Interviewer: What surface of mouse ANKZF1, a tRNA endonuclease, does this 88-residue minibinder cover?

The target's VLRF1 domain: GPRYYVVLMAAAGHFAGAIFQGREVVAHKTFHRYTVRAKRGTAQGLQDAHGRASRSAGANLRRYNEAMLYKDVRNLLAGPIWSKALGEAETVLFRAPRSGRSLFFGGQGAPLQRDDPRLWDIPLTTRRPTFGELQRVLHKLTTL

The starting binder: MTKEEILELFLQNLLVYHKAMGDDETEANLMHMVEIVKSAPLKEIIELALDPIAFHMEDIEDVENAELYQKYFSAKKEILEKELAKLQ

The two are predicted to dock like this:
């Protein structure tokens, strides 16, 4: 029978994932966390540069949101629906900047392995991680 | 606006954003974010409330009722900018 395509994207505190079977959406989920932008001209950015930013309200908020995104994504992908789909998927498409790859690789219970032959970096320019963008990517990659 | 009123606006903006995005985020989790920033100086709280609004407005461009949310965030951005200017 038809196998799953799983599409996963992360960027700038956002995650979007979807499980497709043929043209049907089996499941999809997004997480949206704002991460305070680190700039040298801000109180948070200045504190980070001097090692003291780890105690500022902005730095604490950024750390909290990053930890929550990590927890949310790892719990989702380890859950029964998503772990089954990832195990059975014909193809897993992903996009994440270097700073967001820890959501997917490394550590205990990592949902993806770098040497998985089913794993493909999305070979086209992507926008923000949204369900609509996941559908656009799948459509582009599966039509001629 | 008082510090307490700015913190309430901070929480309200988060609730509105996650509702617009269709998230199942709980008020308890968002109140924890408020607790993290609560002890900061007023100026920093205003900056932290203001900083995400432009990104929220970009995120909601295609959601249901996007125009209503755009008006909401534009109004709250203006309020926070005026409050920040008072501290110059």
């Amino acid at each position: 029978g038809p196998r799953y395509y799983v599409v996963l994207m992360a960027a700038a505190g956002h995650f979007a994932g979807a499980i497709f079977q043929g043209r049907e959406v089996v499941a999809h989920k997004t997480f949206h966390r704002y991460t305070v932008r680190a700039k040298r001209g801000t109180a948070q950015g200045l504190q980070d540069a001097h090692g003291r930013a780890s105690r500022s309200a902005g730095a604490n908020l950024r750390r909290y949101n990053e930890a929550m995104l990590y927890k949310d994504v790892r719990n989702l992908l380890a859950g029964p629906i998503w772990s089954k789909a990832l195990g059975e998927a014909e193809t897993v498409l992903f996009r994440a900047p270097r700073s967001g790859r820890s959501l997917f690789f490394g550590g205990q219970g990592a949902p993806l392995q770098r040497d998985d032959p089913r794993l493909w970096d999305i070979p086209l320019t992507t926008r923000r991680p949204t369900f609509g963008e996941l559908q656009r990517v799948l459509h582009k990659l599966t039509t001629l | 606006m008082t510090k307490e009123e700015i913190l309430e606006l901070f929480l309200q903006n988060l609730l509105v954003y996650h509702k617009a995005m269709g998230d199942d985020e709980t008020e308890a989790n968002l109140m924890h974010m408020v607790e993290i920033v609560k002890s900061a100086p007023l100026k920093e709280i205003i900056e932290l409330a203001l900083d995400p609004i432009a990104f929220h407005m970009e995120d909601i461009e295609d959601v249901e009722n996007a125009e209503l949310y755009q008006k909401y965030f534009s109004a709250k951005k203006e309020i926070l900018e005026k409050e920040l200017a008072k501290l110059q």

Designer: It covers a target helix carrying A57, L61 and Y64, strand residues H14 and H32, and loops bearing Y34, R37 and R128. The structures and binding effects here are computed, so they are plausible estimates rather than measurements.

Interviewer: What does I36Y+F55D do? Binder I36 touches target N60, L61 and Y64, while F55 lies against target Y34 and R37.

Designer: It brings a large predicted loss. The tyrosine misses target L61, and the aspartate trades target Y34 for salt bridges to R37 and R128. Lost hydrophobic contact at either position could be responsible.

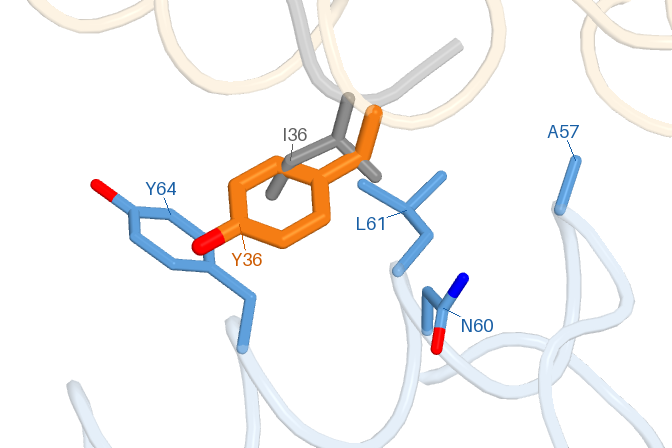
I36Y near target L61 and Y64, with the old side chain gray, the new orange and target residues blue. Throughout, dashed lines are the polar contacts of just the one model drawn; the description keeps to bonds found in a majority of the models.

Interviewer: And L48V+D51E? Binder L48 touches target V36, A57 and G58, and D51 hydrogen-bonds to target Y34.

Designer: Predicted binding is essentially unchanged. Valine keeps only target A57, while glutamate leaves Y34 for a salt bridge to target R37 and contacts with T42 and A43. These changes may cancel.

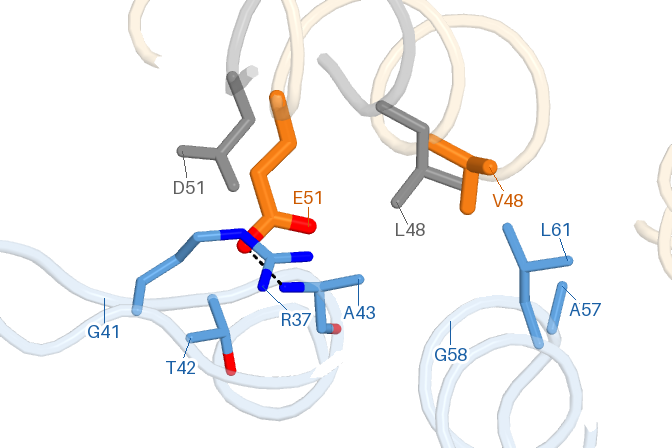
L48V+D51E with target R37, A43 and A57.

Interviewer: What about M21N+E25Q+E58Y? The methionine touches target H32, and the glutamates pair with target R33 and R128, respectively.

Designer: It ranks level with the start. Each new residue keeps its partner, with hydrogen bonds replacing the salt bridges, suggesting neither charge is essential.

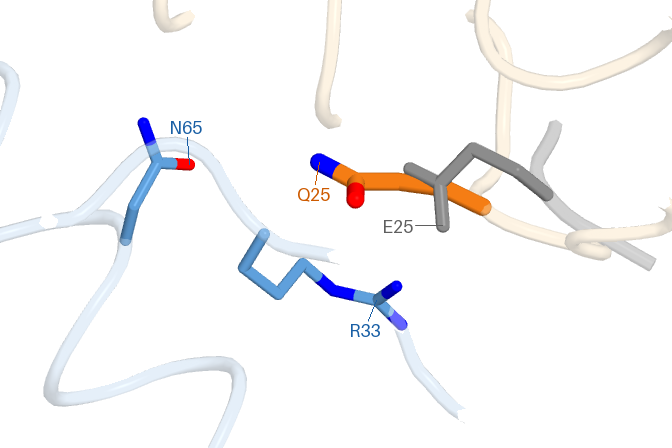
E25Q with target R33 and N65.

Interviewer: The binder's own H32 rests against target Y64. How does H32P fare?

Designer: It ranks worse. Proline still touches Y64, but binder M21 and D23 lose target H32. Proline may alter helix 2, with a cost that could depend on the surrounding sequence.

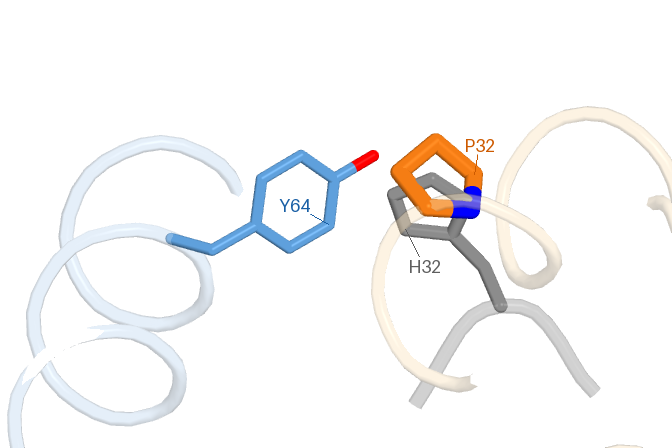
H32P beside target Y64.

Interviewer: Binder Y17 leans on target H32. What happens with Y17Q?

Designer: Predicted binding is reduced. Glutamine hydrogen-bonds to that histidine, but binder M21 and D23 lose contact with it. An aromatic ring probably supports this patch better.

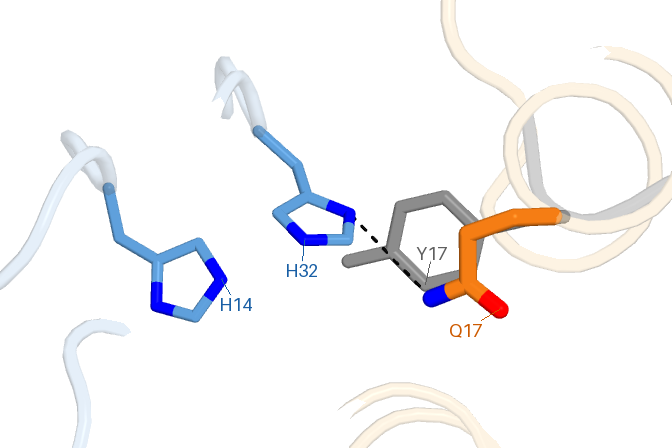
Y17Q with target H14 and H32.

Interviewer: And E25M+E44N? Binder E25 pairs with target R33, while E44 grazes target S56, A57 and G58.

Designer: This mutant scores far below the start. It has no reliable placement on the target, so contacts cannot explain the loss.

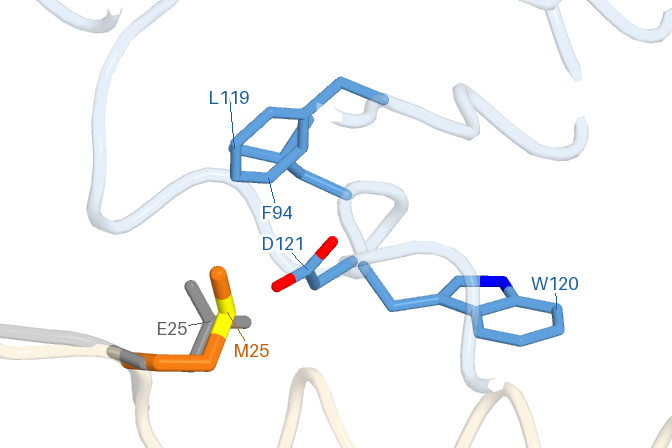
E25M near target F94 and W120, with the old binder overlaid on the new pose.

Interviewer: What about E58A, at the glutamate that pairs with target R128?

Designer: It is expected to enhance affinity and becomes the running best. Alanine hardly reaches R128, while binder F10, N29 and D51 gain contacts with target L61, Y64 and R37, respectively. The binder may settle better overall, though the local contacts don't show why.

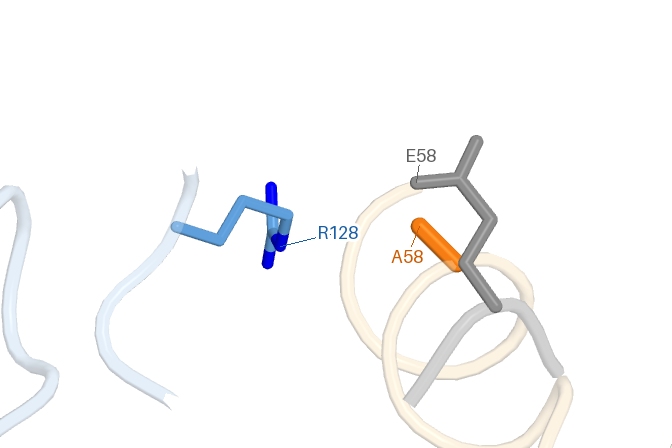
E58A beside target R128.

Interviewer: With E58A carried forward, what does H32P+D51E+F55Q do? The histidine touches target Y64, while binder D51 and F55 hold the target loop around Y34 and R37.

Designer: The result is a predicted loss. Proline keeps target Y64, glutamate exchanges backbone bonds to target A38 and K39 for bonds to R37, and glutamine touches only Y34. A looser hold on the loop may contribute, but no replacement is isolated.

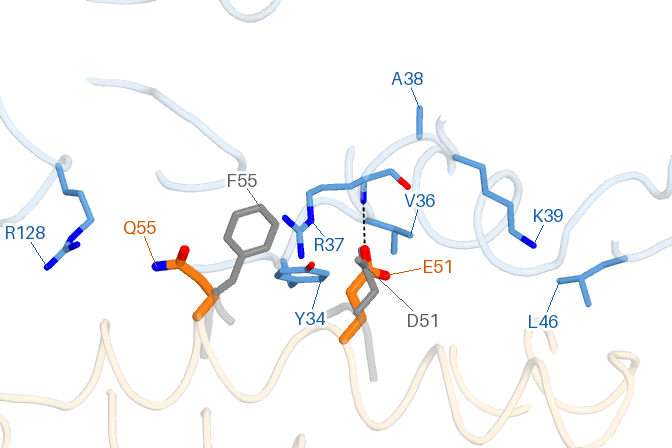
D51E+F55Q with target Y34, R37, A38 and K39.

Interviewer: And F10Y+V37F+E44W? Binder F10 and V37 touch target L61, and E44 bonds to the target backbone at A57 and G58.

Designer: It ranks far worse, and its position on the target is uncertain. All three side chains grow, so crowding is possible.

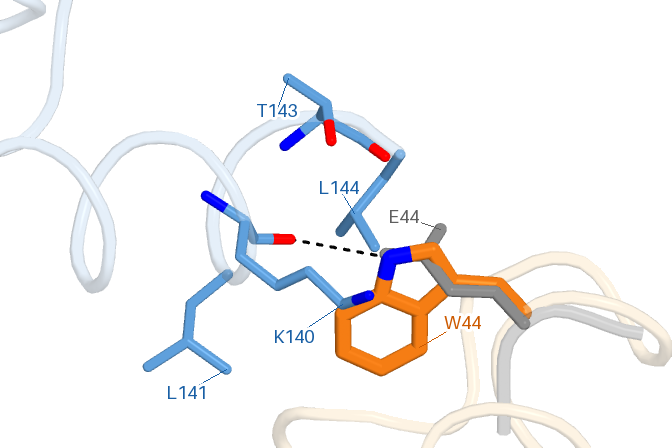
E44W near target K140 and L144, with the old binder overlaid on the new pose.

Interviewer: What about E44T alone, at that same backbone-bonding glutamate?

Designer: Predicted binding holds steady. Threonine only brushes target A57, so those hydrogen bonds appear dispensable.

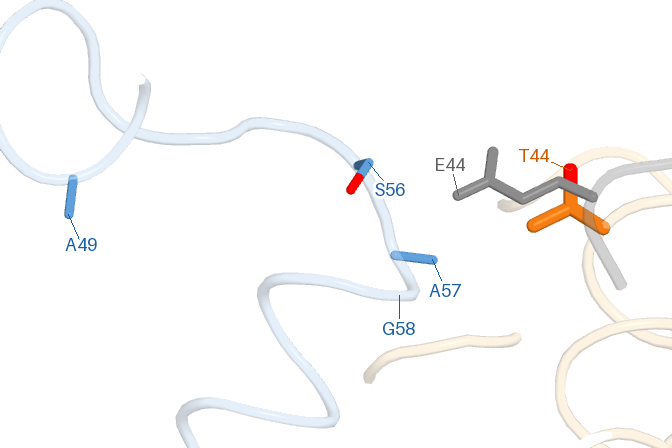
E44T with target S56, A57 and G58.

Interviewer: How does M33Q+D59T compare? Binder M33 touches target L61 and Y64, and D59 hydrogen-bonds to target H14.

Designer: It roughly ties the running best. Glutamine keeps both contacts and bonds to target N65, while threonine meets target H32. The binder shifts and loses other bonds, perhaps offsetting these additions.

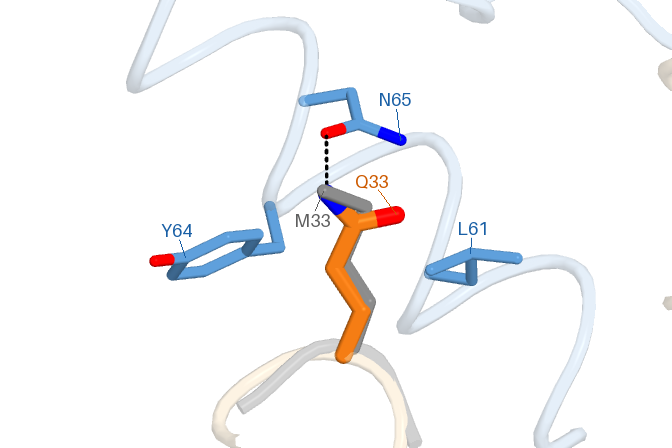
M33Q with target L61, Y64 and N65.

Interviewer: And F10I+M33V+D51V? Binder F10 and M33 meet target L61, while D51 bonds to target Y34 and the nearby backbone.

Designer: Predicted binding is sharply reduced, with no dependable pose. Valine cannot make aspartate's side-chain hydrogen bonds, which may matter, but the other replacements could too.

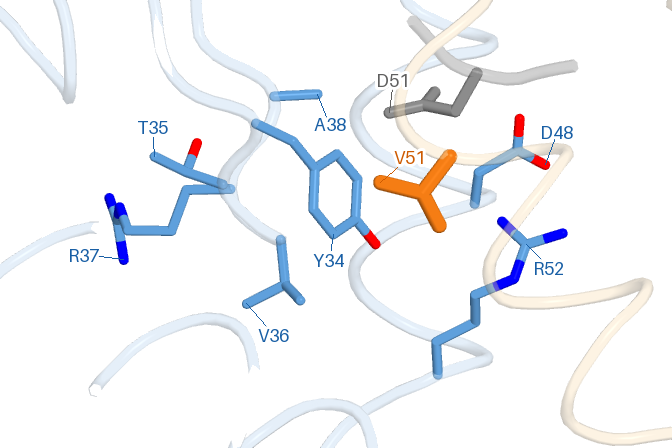
D51V with target Y34, R37 and A38.

Interviewer: What of N29S+L48I+F55Q? The asparagine bonds to target Y64, the leucine touches target A57 and G58, and the phenylalanine covers the target's Y34 loop.

Designer: It scores below the running best. Serine bonds to target R33 and Y64, isoleucine touches target V36 and A57, and glutamine keeps only Y34. Binder F10 and V37 both lose target L61, a possible cause.

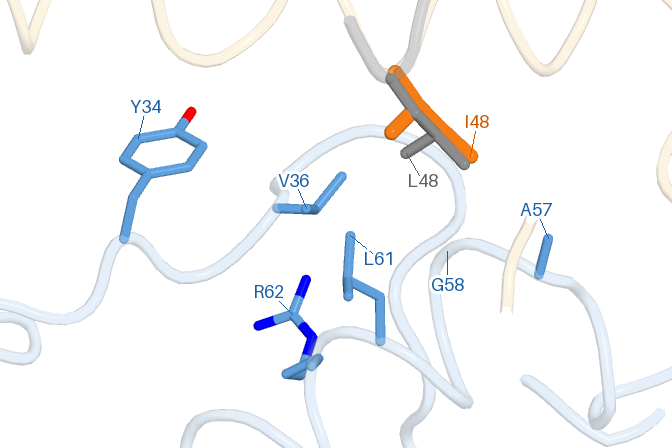
L48I with target V36, A57 and L61.

Interviewer: Binder V37 sits against target L61. What does V37Y do?

Designer: It gives a large predicted loss, and the binder cannot be placed reliably. This helix 2 position probably lacks room for a ring.

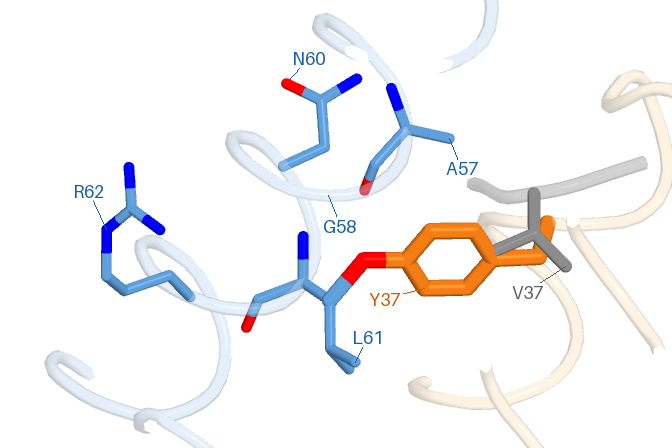
V37Y with target A57, N60 and L61.

Interviewer: And M33Q+L48I? The methionine contacts target L61 and Y64, and the leucine target A57 and G58.

Designer: A slight predicted gain makes it the running best. Those contacts persist, and glutamine adds a hydrogen bond to target N65. That may help, although neither replacement brought a gain in its earlier combination.

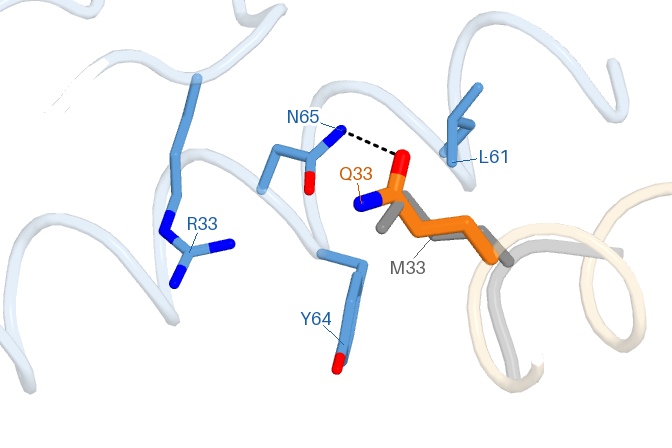
M33Q with target R33, L61, Y64 and N65.

Interviewer: Building on that, what about Y17F+H32P+D59T? The old residues meet target H32, Y64 and H14, respectively.

Designer: It ranks slightly better and is carried forward. Phenylalanine and proline keep their partners, while binder T59 and F55 now both touch target H14 and H32. Fuller coverage of these histidines may help, but the credit cannot be divided, and H32P alone ranked worse.

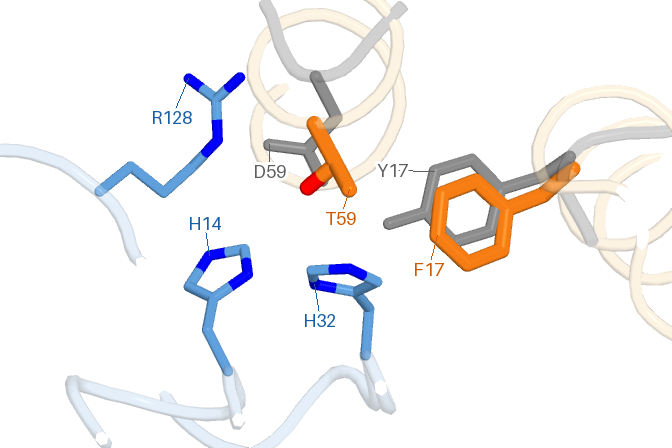
Y17F+D59T with target H14, H32 and R128.

Interviewer: How about P52Q+A58E? Binder P52 touches target Y34, and the backbone of A58 bonds to target R128.

Designer: It ranks about the same. Both contacts remain, and the glutamate forms no salt bridge, so the backbone bond may suffice.

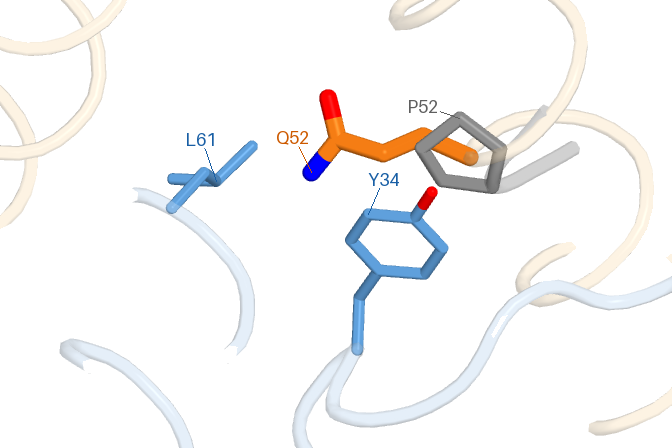
P52Q with target Y34 and L61.

Interviewer: And F55Q alone? That ring now spans target G13, H14, H32, R33 and Y34.

Designer: Predicted binding is about unchanged. Glutamine keeps target Y34 and hydrogen-bonds to target H32 and the V36 backbone, which may compensate for the ring.

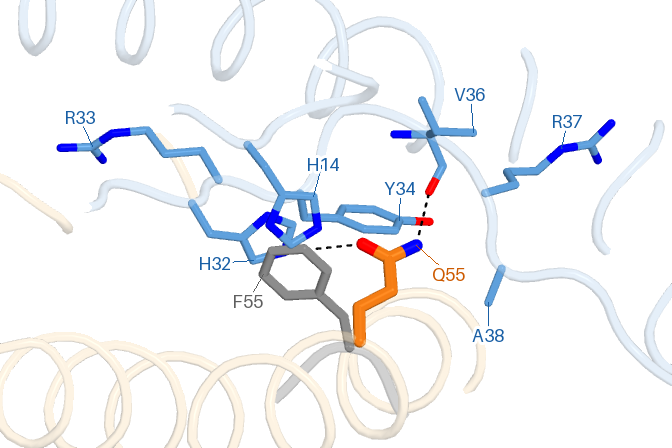
F55Q with target H32, Y34 and V36.

Interviewer: Which design ranks best overall?

Designer: Y17F+H32P+M33Q+L48I+E58A+D59T, which scores far above the start and has a confidently predicted interface.

Its sequence: MTKEEILELFLQNLLVFHKAMGDDETEANLMPQVEIVKSAPLKEIIEIALDPIAFHMATIEDVENAELYQKYFSAKKEILEKELAKLQ

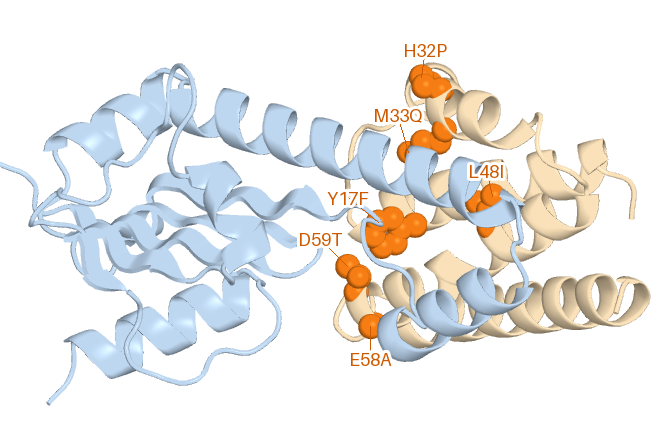
The final complex, with the target pale blue, the binder pale orange and side chains differing from the start as orange spheres.

Interviewer: So what does this target want from a binder?

Designer: The predictions favor hydrophobic contact along the target helix, from binder F10, I36, V37 and I48, with Q33 reaching target N65. At the target's Y34 loop, they favor a hydrogen-bonding carboxylate at binder position 51, beside phenylalanine at 55, where glutamine also serves in the best design. Over target H14 and H32, they favor an aromatic residue at binder position 17 and accept threonine at 59. Near target R128, alanine at binder position 58 is enough, with no salt bridge needed.

They argue against a bulky ring at binder position 37 and glutamine at 17. I36Y, F55D and D51V are suspect too, though each appears only alongside other replacements, and proline at binder position 32 seems acceptable only in some sequence contexts.